Designing a nanobody against a cupin domain protein

The target is a cupin domain-containing protein from Pseudomonadota: MKAATGGRVTASVIRAAEGQSFSSQPHFHKTQFQLVYVLKGWIEFEYEGQGVVRLEAGSCVHQPPEIRHRELGHSHDVELLEVVLPADFETVTVDEVQQVKGA

The starting nanobody, numbered sequentially along its chain: QVQLVESGGGLVQPGGSLRLSCVASGFTVSKYNMNWFRQAPGKEREFVAGVMWYGGRTYYADSVKGRFTVSRDDAKNTVYLQMNSLKPEDTGVYYCKRDADPDNPPLWGQGTQVTVSS

The predicted pose of the binder on its target:
């Protein structure tokens, strides 16, 4: 389902079976809001401050602005609905997901 | 010059076993999610088993759980599929796949034939 907002919000479906991918390098997105909802399959992320989080079909995650994360693995058929503000966000690669040792 | 080369296929009786190998060149298998798919004549390619890049955890299609085991040997840059208790419906061409990442498209091997004769 695509959002009809004139570019202020985007809603996209990311499908691994169609060759779309996820970054296993630590990164964050310059967003005001980001929601991830798993439509099918499963995916695991490492999140800053949370460690490893497994998301299965029906799981819904709010990704706080600029939270560092990376993909650790996913099912071959995973599908994610992603809703993001702004539609034209920037992604920044970083060295590590966890910034503070022992935090 | 990246590639995946499958081997180990063959003709086997029902109830038999085979071990498939997928040797990777030009990249390190442990950095990618690696999968096995199969395709029977006249059917779509279907997922069989996978191994995650992180921690080497494995997962399987329901139709092969308990019979097939996927594994990864990082020293040999190779992914294996151990197939036990083979059935005629397991017949098909088995493909090794490296999942896409942001910089690289998905990569497929050329496949190896497995035939389970009744």
């Amino acid at each position: 389902m695509k959002a009809a907002t004139g570019g202020r919000v985007t809603a996209s479906v990311i499908r691994a079976a169609e060759g779309q991918s996820f970054s296993s390098q630590p990164h964050f997105h310059k967003t005001q809001f980001q929601l991830v909802y798993v439509l099918k399959g499963w995916i695991e992320f490492e999140y800053e401050g949370q460690g490893v989080v497994r998301l299965e079909a029906g799981s819904c995650v709010h990704q706080p602005p600029e939270i560092r994360h990376r993909e650790l693995g996913h099912s071959h058929d995973v599908e994610l609905l992603e809703v993001v503000l702004p539609a034209d966000f920037e992604t920044v690669t970083v060295d590590e997901v966890q910034q503070v040792k022992g935090a | 010059q990246v590639q995946l080369v499958e081997s180990g296929g063959g003709l086997v009786q029902p109830g038999g076993s085979l071990r498939l190998s997928c040797v990777a060149s030009g990249f390190t298998v442990s950095k990618y999610n690696m999968n096995w798919f199969r395709q029977a004549p006249g059917k779509e390619r279907e997922f069989v088993a996978g191994v995650m890049w992180y921690g080497g955890r494995t997962y399987y299609a329901d139709s092969v759980k308990g019979r097939f085991t996927v594994s990864r040997d990082d020293a040999k840059n190779t992914v294996y599929l151990q197939m036990n208790s083979l059935k005629p419906e397991d017949t098909g061409v088995y493909y090794c796949k490296r999942d896409a990442d942001p910089d690289n498209p998905p990569l497929w091997g050329q496949g190896t034939q497995v035939t389970v004769s009744s």

All structures and effects on binding here are computational predictions, not measurements.

The first candidate carries Y59->V/A100->Y/P102->Y, and under these changes the interface is predicted to weaken. In the starting design, Y59 in CDR2 rests against target W42 and S75 and hydrogen-bonds to the backbone of target H76. In CDR3, A100 grazes target G19 and S21, while P102 lies against target F22 and S23. Valine cannot make tyrosine's hydrogen bond, and the new rings may crowd CDR3, but the candidate has no reliable pose in which to check this.

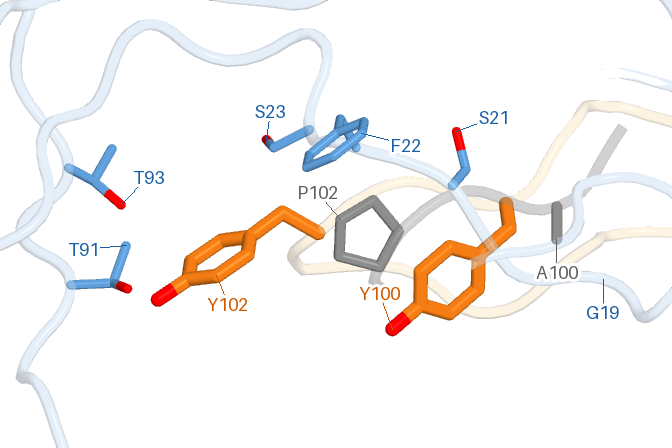
P102->Y and A100->Y near target G19, S21, F22 and S23, with old side chains gray, new ones orange and target residues blue. Each close-up shows one of several predicted models, with close polar atoms joined by dashes; a bond that most other predictions lack is treated as absent in the text.

When M52->P/A100->S/P102->D is introduced into the incumbent (the best design so far, still the starting one), predicted binding is weakened. M52 in CDR2 sits against target W42 and G73, and the other changes put polar groups where CDR3 meets target S21 to S23. Losing nonpolar contact in both loops could be the cause, though the new binding mode is uncertain.

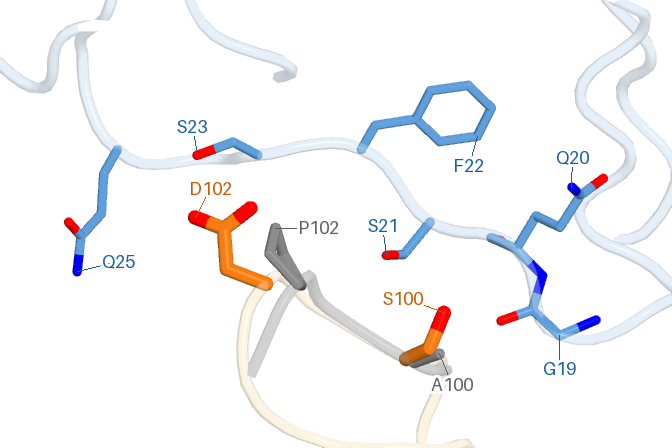
P102->D and A100->S, overlaid on the earlier pose near target S21, F22 and S23.

As a result of N33->P/N35->L/D101->Y, affinity is expected to be lost. N33 in CDR1 hydrogen-bonds to target E71 and H74, which proline's side chain cannot do. Nearby N35 only brushes target H76, and D101 in CDR3 bonds to target S21 through its backbone. No dependable pose emerges, and the blame cannot be divided among the changes.

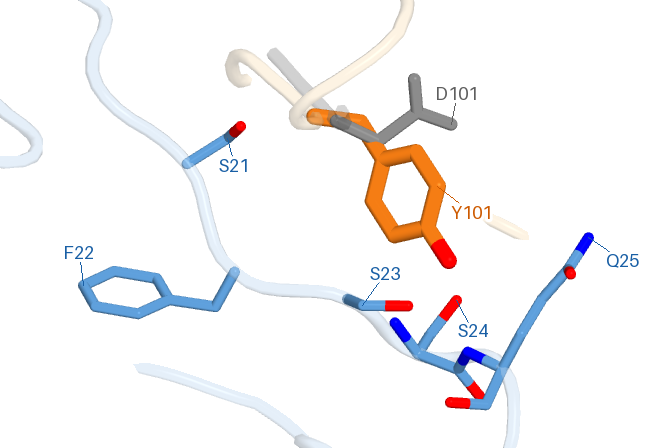
D101->Y, overlaid on the earlier pose beside target S21 to Q25.

The M52->P variant shows poorer predicted binding, with no convincing placement on the target. Methionine's long, flexible side chain suits the flat surface of target W42 and G73. Proline has less reach and constrains the backbone, so it probably gives up that contact and may distort CDR2. This change is enough by itself to hurt the design.

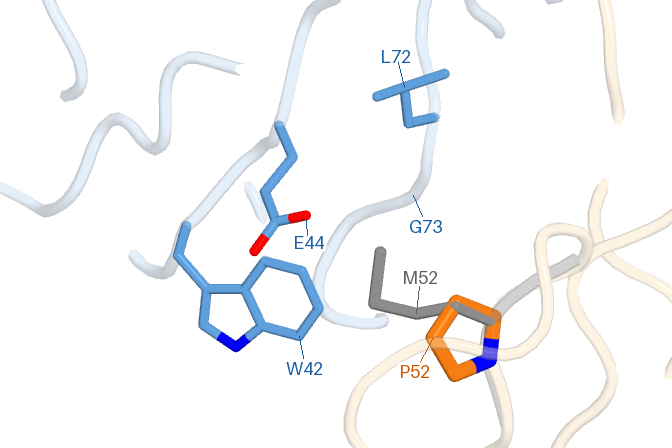
M52->P, overlaid on the earlier pose near target W42 and G73.

Checked in silico, N33->V/Y54->K/D101->S looks like a downgrade. Valine removes the amide that bonds to target E71 and H74, and serine replaces the CDR3 residue next to target S21. Y54 in CDR2 leans on target L72 and shares a backbone hydrogen bond with it. Lysine could keep that bond but offers a leucine no aromatic face. The pose is too uncertain to say which change matters.

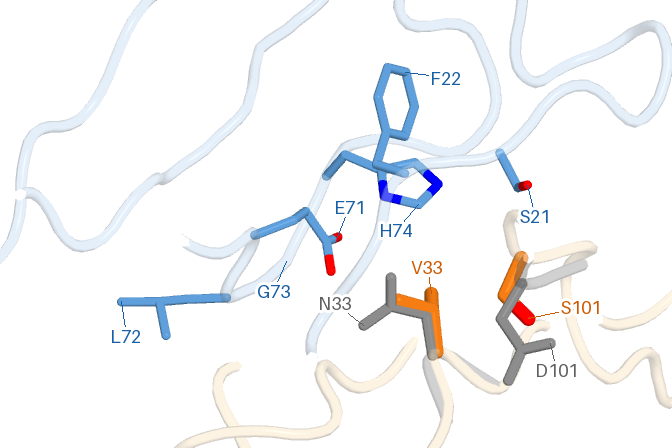
N33->V and D101->S, overlaid on the earlier pose near target S21, E71 and H74.

For N33->F/D99->E/D101->G, the computed effect on binding is unfavorable. Both N33 and the CDR3 residue D99 hydrogen-bond to target H74. Phenylalanine has no polar group to offer, glutamate moves the acid farther out, and glycine loosens the loop beside target S21. These are plausible costs, but there is no trustworthy pose to confirm them.

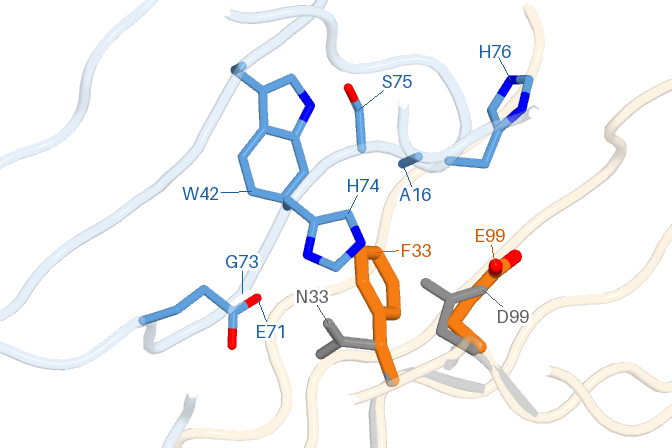
N33->F and D99->E, overlaid on the earlier pose near target E71 and H74.

Under N33->Y alone, the modelled interface becomes weaker and the pose unreliable. Tyrosine can form hydrogen bonds, but its hydroxyl sits at the far end of a large ring. The spot facing target E71 and H74 seems to need a compact polar side chain, which also fits the results with proline, valine and phenylalanine.

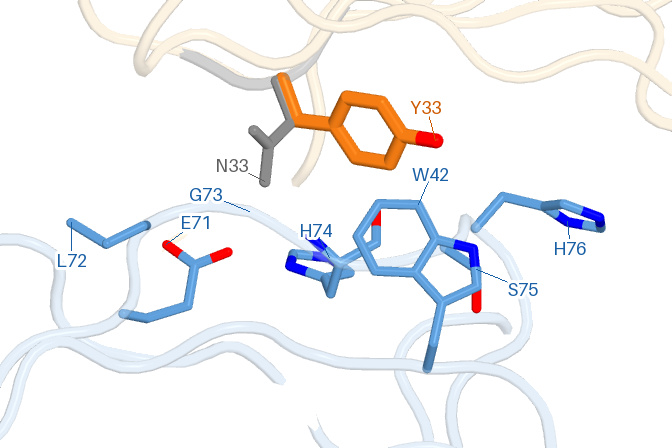
N33->Y, overlaid on the earlier pose near target E71, G73 and H74.

With W53->T/Y59->I/P102->L introduced into the incumbent, binding is predicted to suffer. W53 in CDR2 nestles against target S24, E71 and L72, hydrogen-bonding to E71 and to the backbone of that stretch. Threonine is probably too small to fill the space. Isoleucine drops the bond to target H76, and leucine replaces the rigid ring beside target F22 and S23. No clear binding mode remains, and the starting design stays the incumbent.

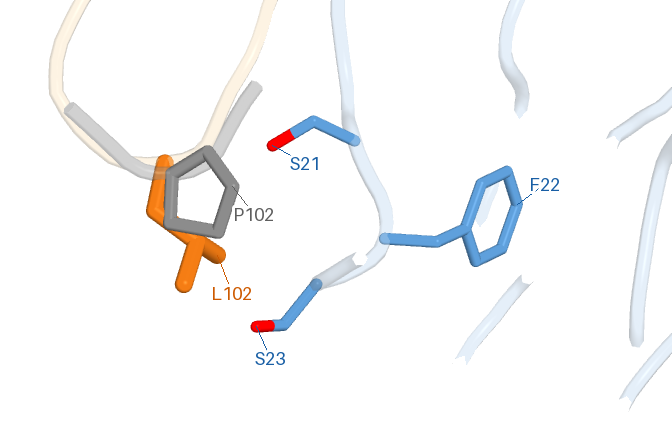
P102->L, overlaid on the earlier pose beside target S21, F22 and S23.

As a result of R57->N/Y59->D/K97->Q, predicted affinity is gained. In CDR2, N57 makes a neutral hydrogen bond to target E44 where arginine made a salt bridge. D59 gives up tyrosine's contact with target W42, but still touches S75, keeps a bond to the H76 backbone and adds one to the histidine's side chain, a natural partner for an acid. Position 97 in CDR3 has no stable target contact before or after.

Elsewhere, binder Y54 picks up target V52, while binder F37, D101 and P106 lose their contacts with target H76, S21 and G19, respectively. No single change can claim the gain, and all three pass into the new incumbent.

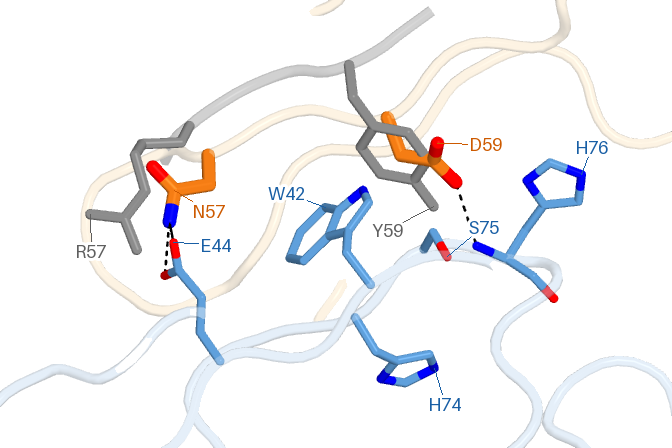
Y59->D and R57->N with target W42, E44, S75 and H76.

The T58->K variant shows poorer computed binding and no longer docks convincingly. T58 in CDR2 only skims target W42, so the contacts do not explain the loss. Threonine stays.

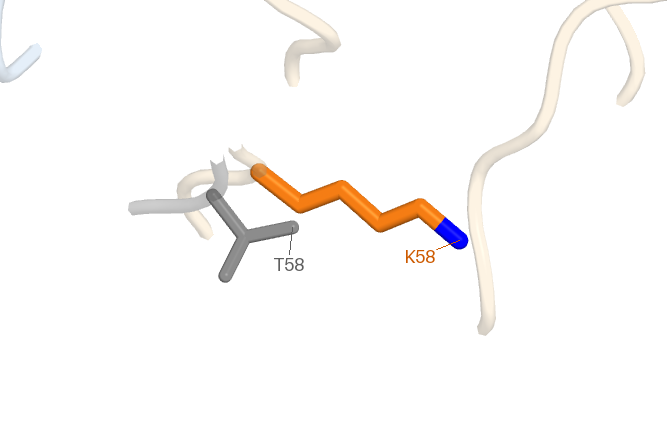
T58->K, with no target residue close enough to be drawn.

Tested computationally, A100->P looks like an upgrade. Alanine only grazes target S21, whereas proline settles against it. The ring adds a little nonpolar surface and may also steady CDR3, which the tyrosine and serine tried here alongside other changes would not do in the same way. P100 joins the incumbent.

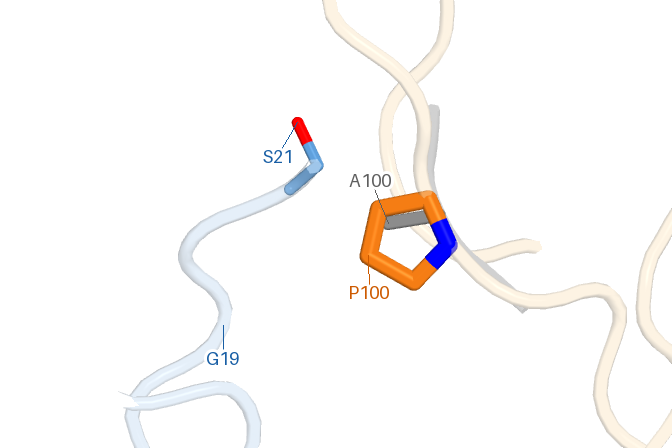
A100->P beside target G19 and S21.

For Y54->R, the predicted effect is strongly unfavorable. The binder's tyrosine covers the nonpolar target residues V52 and L72. Arginine keeps L72, loses V52 and brings its positive charge close to target R70. Repulsion together with poorer packing is the likely reason, and the lysine tried earlier could have met the same problem.

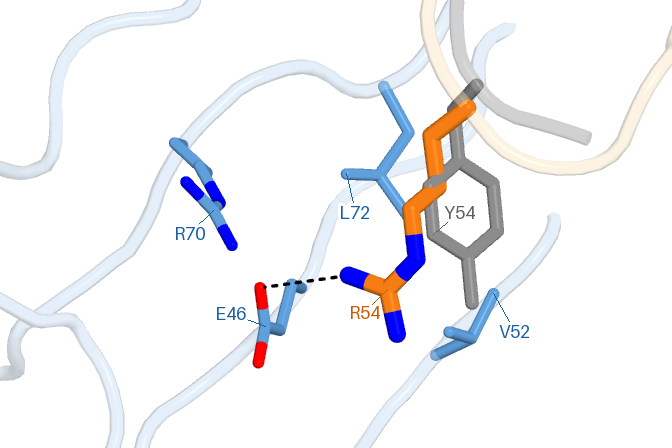
Y54->R among target E46, V52, R70 and L72.

Under N57->R, which restores the starting residue, the interface is expected to become weaker. Arginine lies against target E44 and turns asparagine's hydrogen bond back into a salt bridge, but it also comes near the positive charge of target R54. In this pose the repulsion seems to outweigh the bridge, and the incumbent keeps N57.

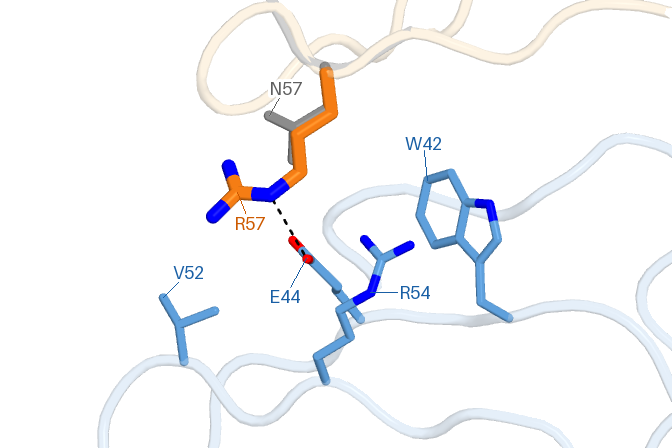
N57->R among target W42, E44, V52 and R54.

When N33->K/W53->Q/D101->L enters the incumbent, modelled binding is greatly weakened. N33 bonds to target E71, and although lysine complements that charge, it may be too long for the site. Glutamine removes the ring that sits against target S24 and L72 and bonds to the E71 and L72 backbone. D101 by now makes only glancing contact with target S21 and F22. With no credible pose, these explanations remain guesses.

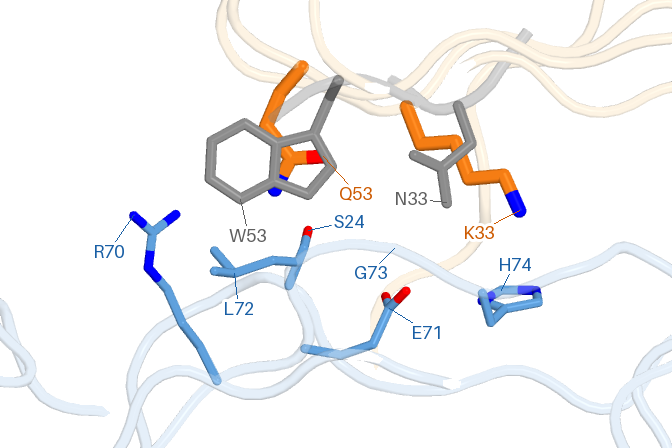
W53->Q and N33->K near target S24, E71, L72 and H74.

As a result of W53->F/N57->R/Q97->K, affinity is predicted to rise, and the nanobody shifts on the target. F53 lacks tryptophan's hydrogen bonds but keeps a ring against target S24 and L72 and adds contact with R70. R57 again bridges to target E44 while sitting near target R54. Where Q97 had no lasting contact, K97 lies against target G19 and hydrogen-bonds to its backbone and to S21.

The shift brings in CDR1, with the backbone of binder K31 bonding to target S24 and Q25 and binder Y32 resting on Q25. In exchange, binder M52, Y54 and D59 lose touch with target H74, V52 and S75, respectively. Since R57 hurts alone and K97 has no steady contact in the starting design, the gain probably depends on the combination and its new pose. All three changes carry forward.

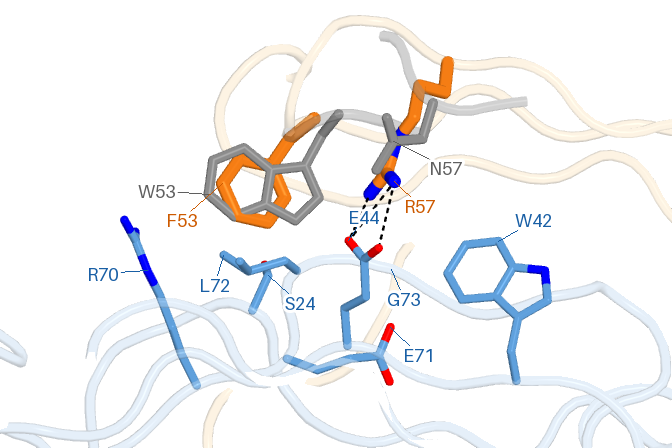
W53->F and N57->R with target S24, E44, R70 and L72.

The Y32->L/M52->Y/F53->S variant shows far poorer predicted binding. Leucine replaces the ring on target Q25, tyrosine puts a stiff, bulky group where methionine fits against target W42 and G73, and serine likely leaves a gap by target S24, R70 and L72. The pose cannot be trusted, so the individual costs are unknown.

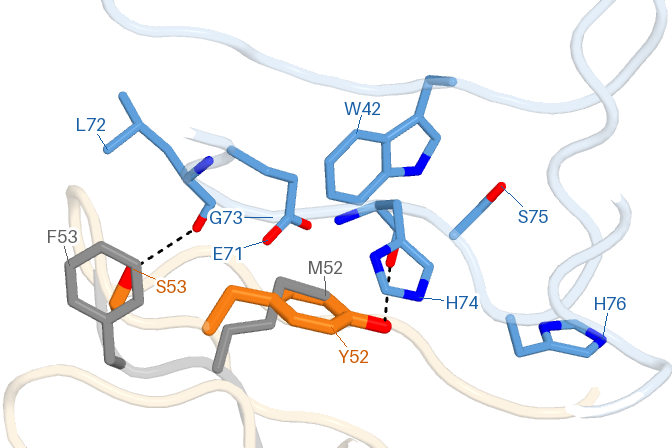
M52->Y and F53->S near target W42, E71, L72 and G73.

The best design overall is therefore the incumbent produced by W53->F/N57->R/Q97->K. Because positions 57 and 97 have reverted, it differs from the start only by W53->F/Y59->D/A100->P, yet its predicted binding is far better and its modelled interface is confident.

Its sequence is: QVQLVESGGGLVQPGGSLRLSCVASGFTVSKYNMNWFRQAPGKEREFVAGVMFYGGRTDYADSVKGRFTVSRDDAKNTVYLQMNSLKPEDTGVYYCKRDPDPDNPPLWGQGTQVTVSS

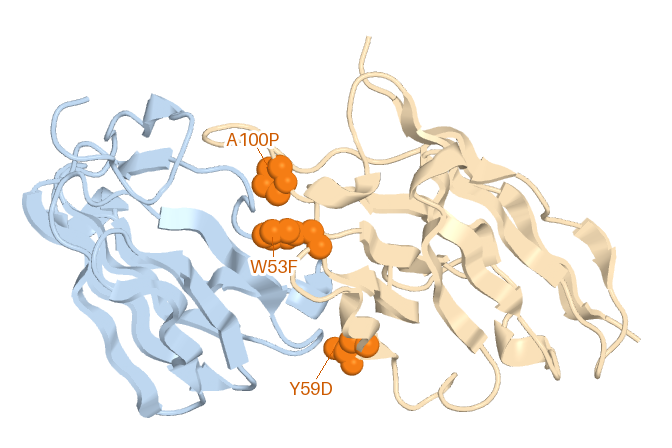
The whole final complex, with the target pale blue, the binder pale orange and side chains that differ from the start as orange spheres.

Against this target, the predictions favor a nonpolar CDR2 surface: methionine at 52 on target W42 and G73, an aromatic ring at 53 among target S24, R70 and L72, and tyrosine at 54 on target L72. Short polar side chains flank it, with binder N33 bonding to target E71 and binder D59 to target H76, which framework F47 also touches.

Along the target stretch from G19 to Q25, the favored design uses K97 and D99 for hydrogen bonds and prolines at 100 and 102 for close packing, helped by K31 and Y32 from CDR1. Of the changes retained, only P100 shows a predicted benefit in isolation.

The predictions argue against a bulky residue at binder position 33, proline at 52, lysine at 58 and, more tentatively, a non-aromatic residue at 53. Positive charge needs particular care. Arginine at binder position 54 is strongly disfavored beside target R70, and arginine at 57 reaches target E44 only by approaching target R54, a trade whose value seems to depend on the rest of the interface.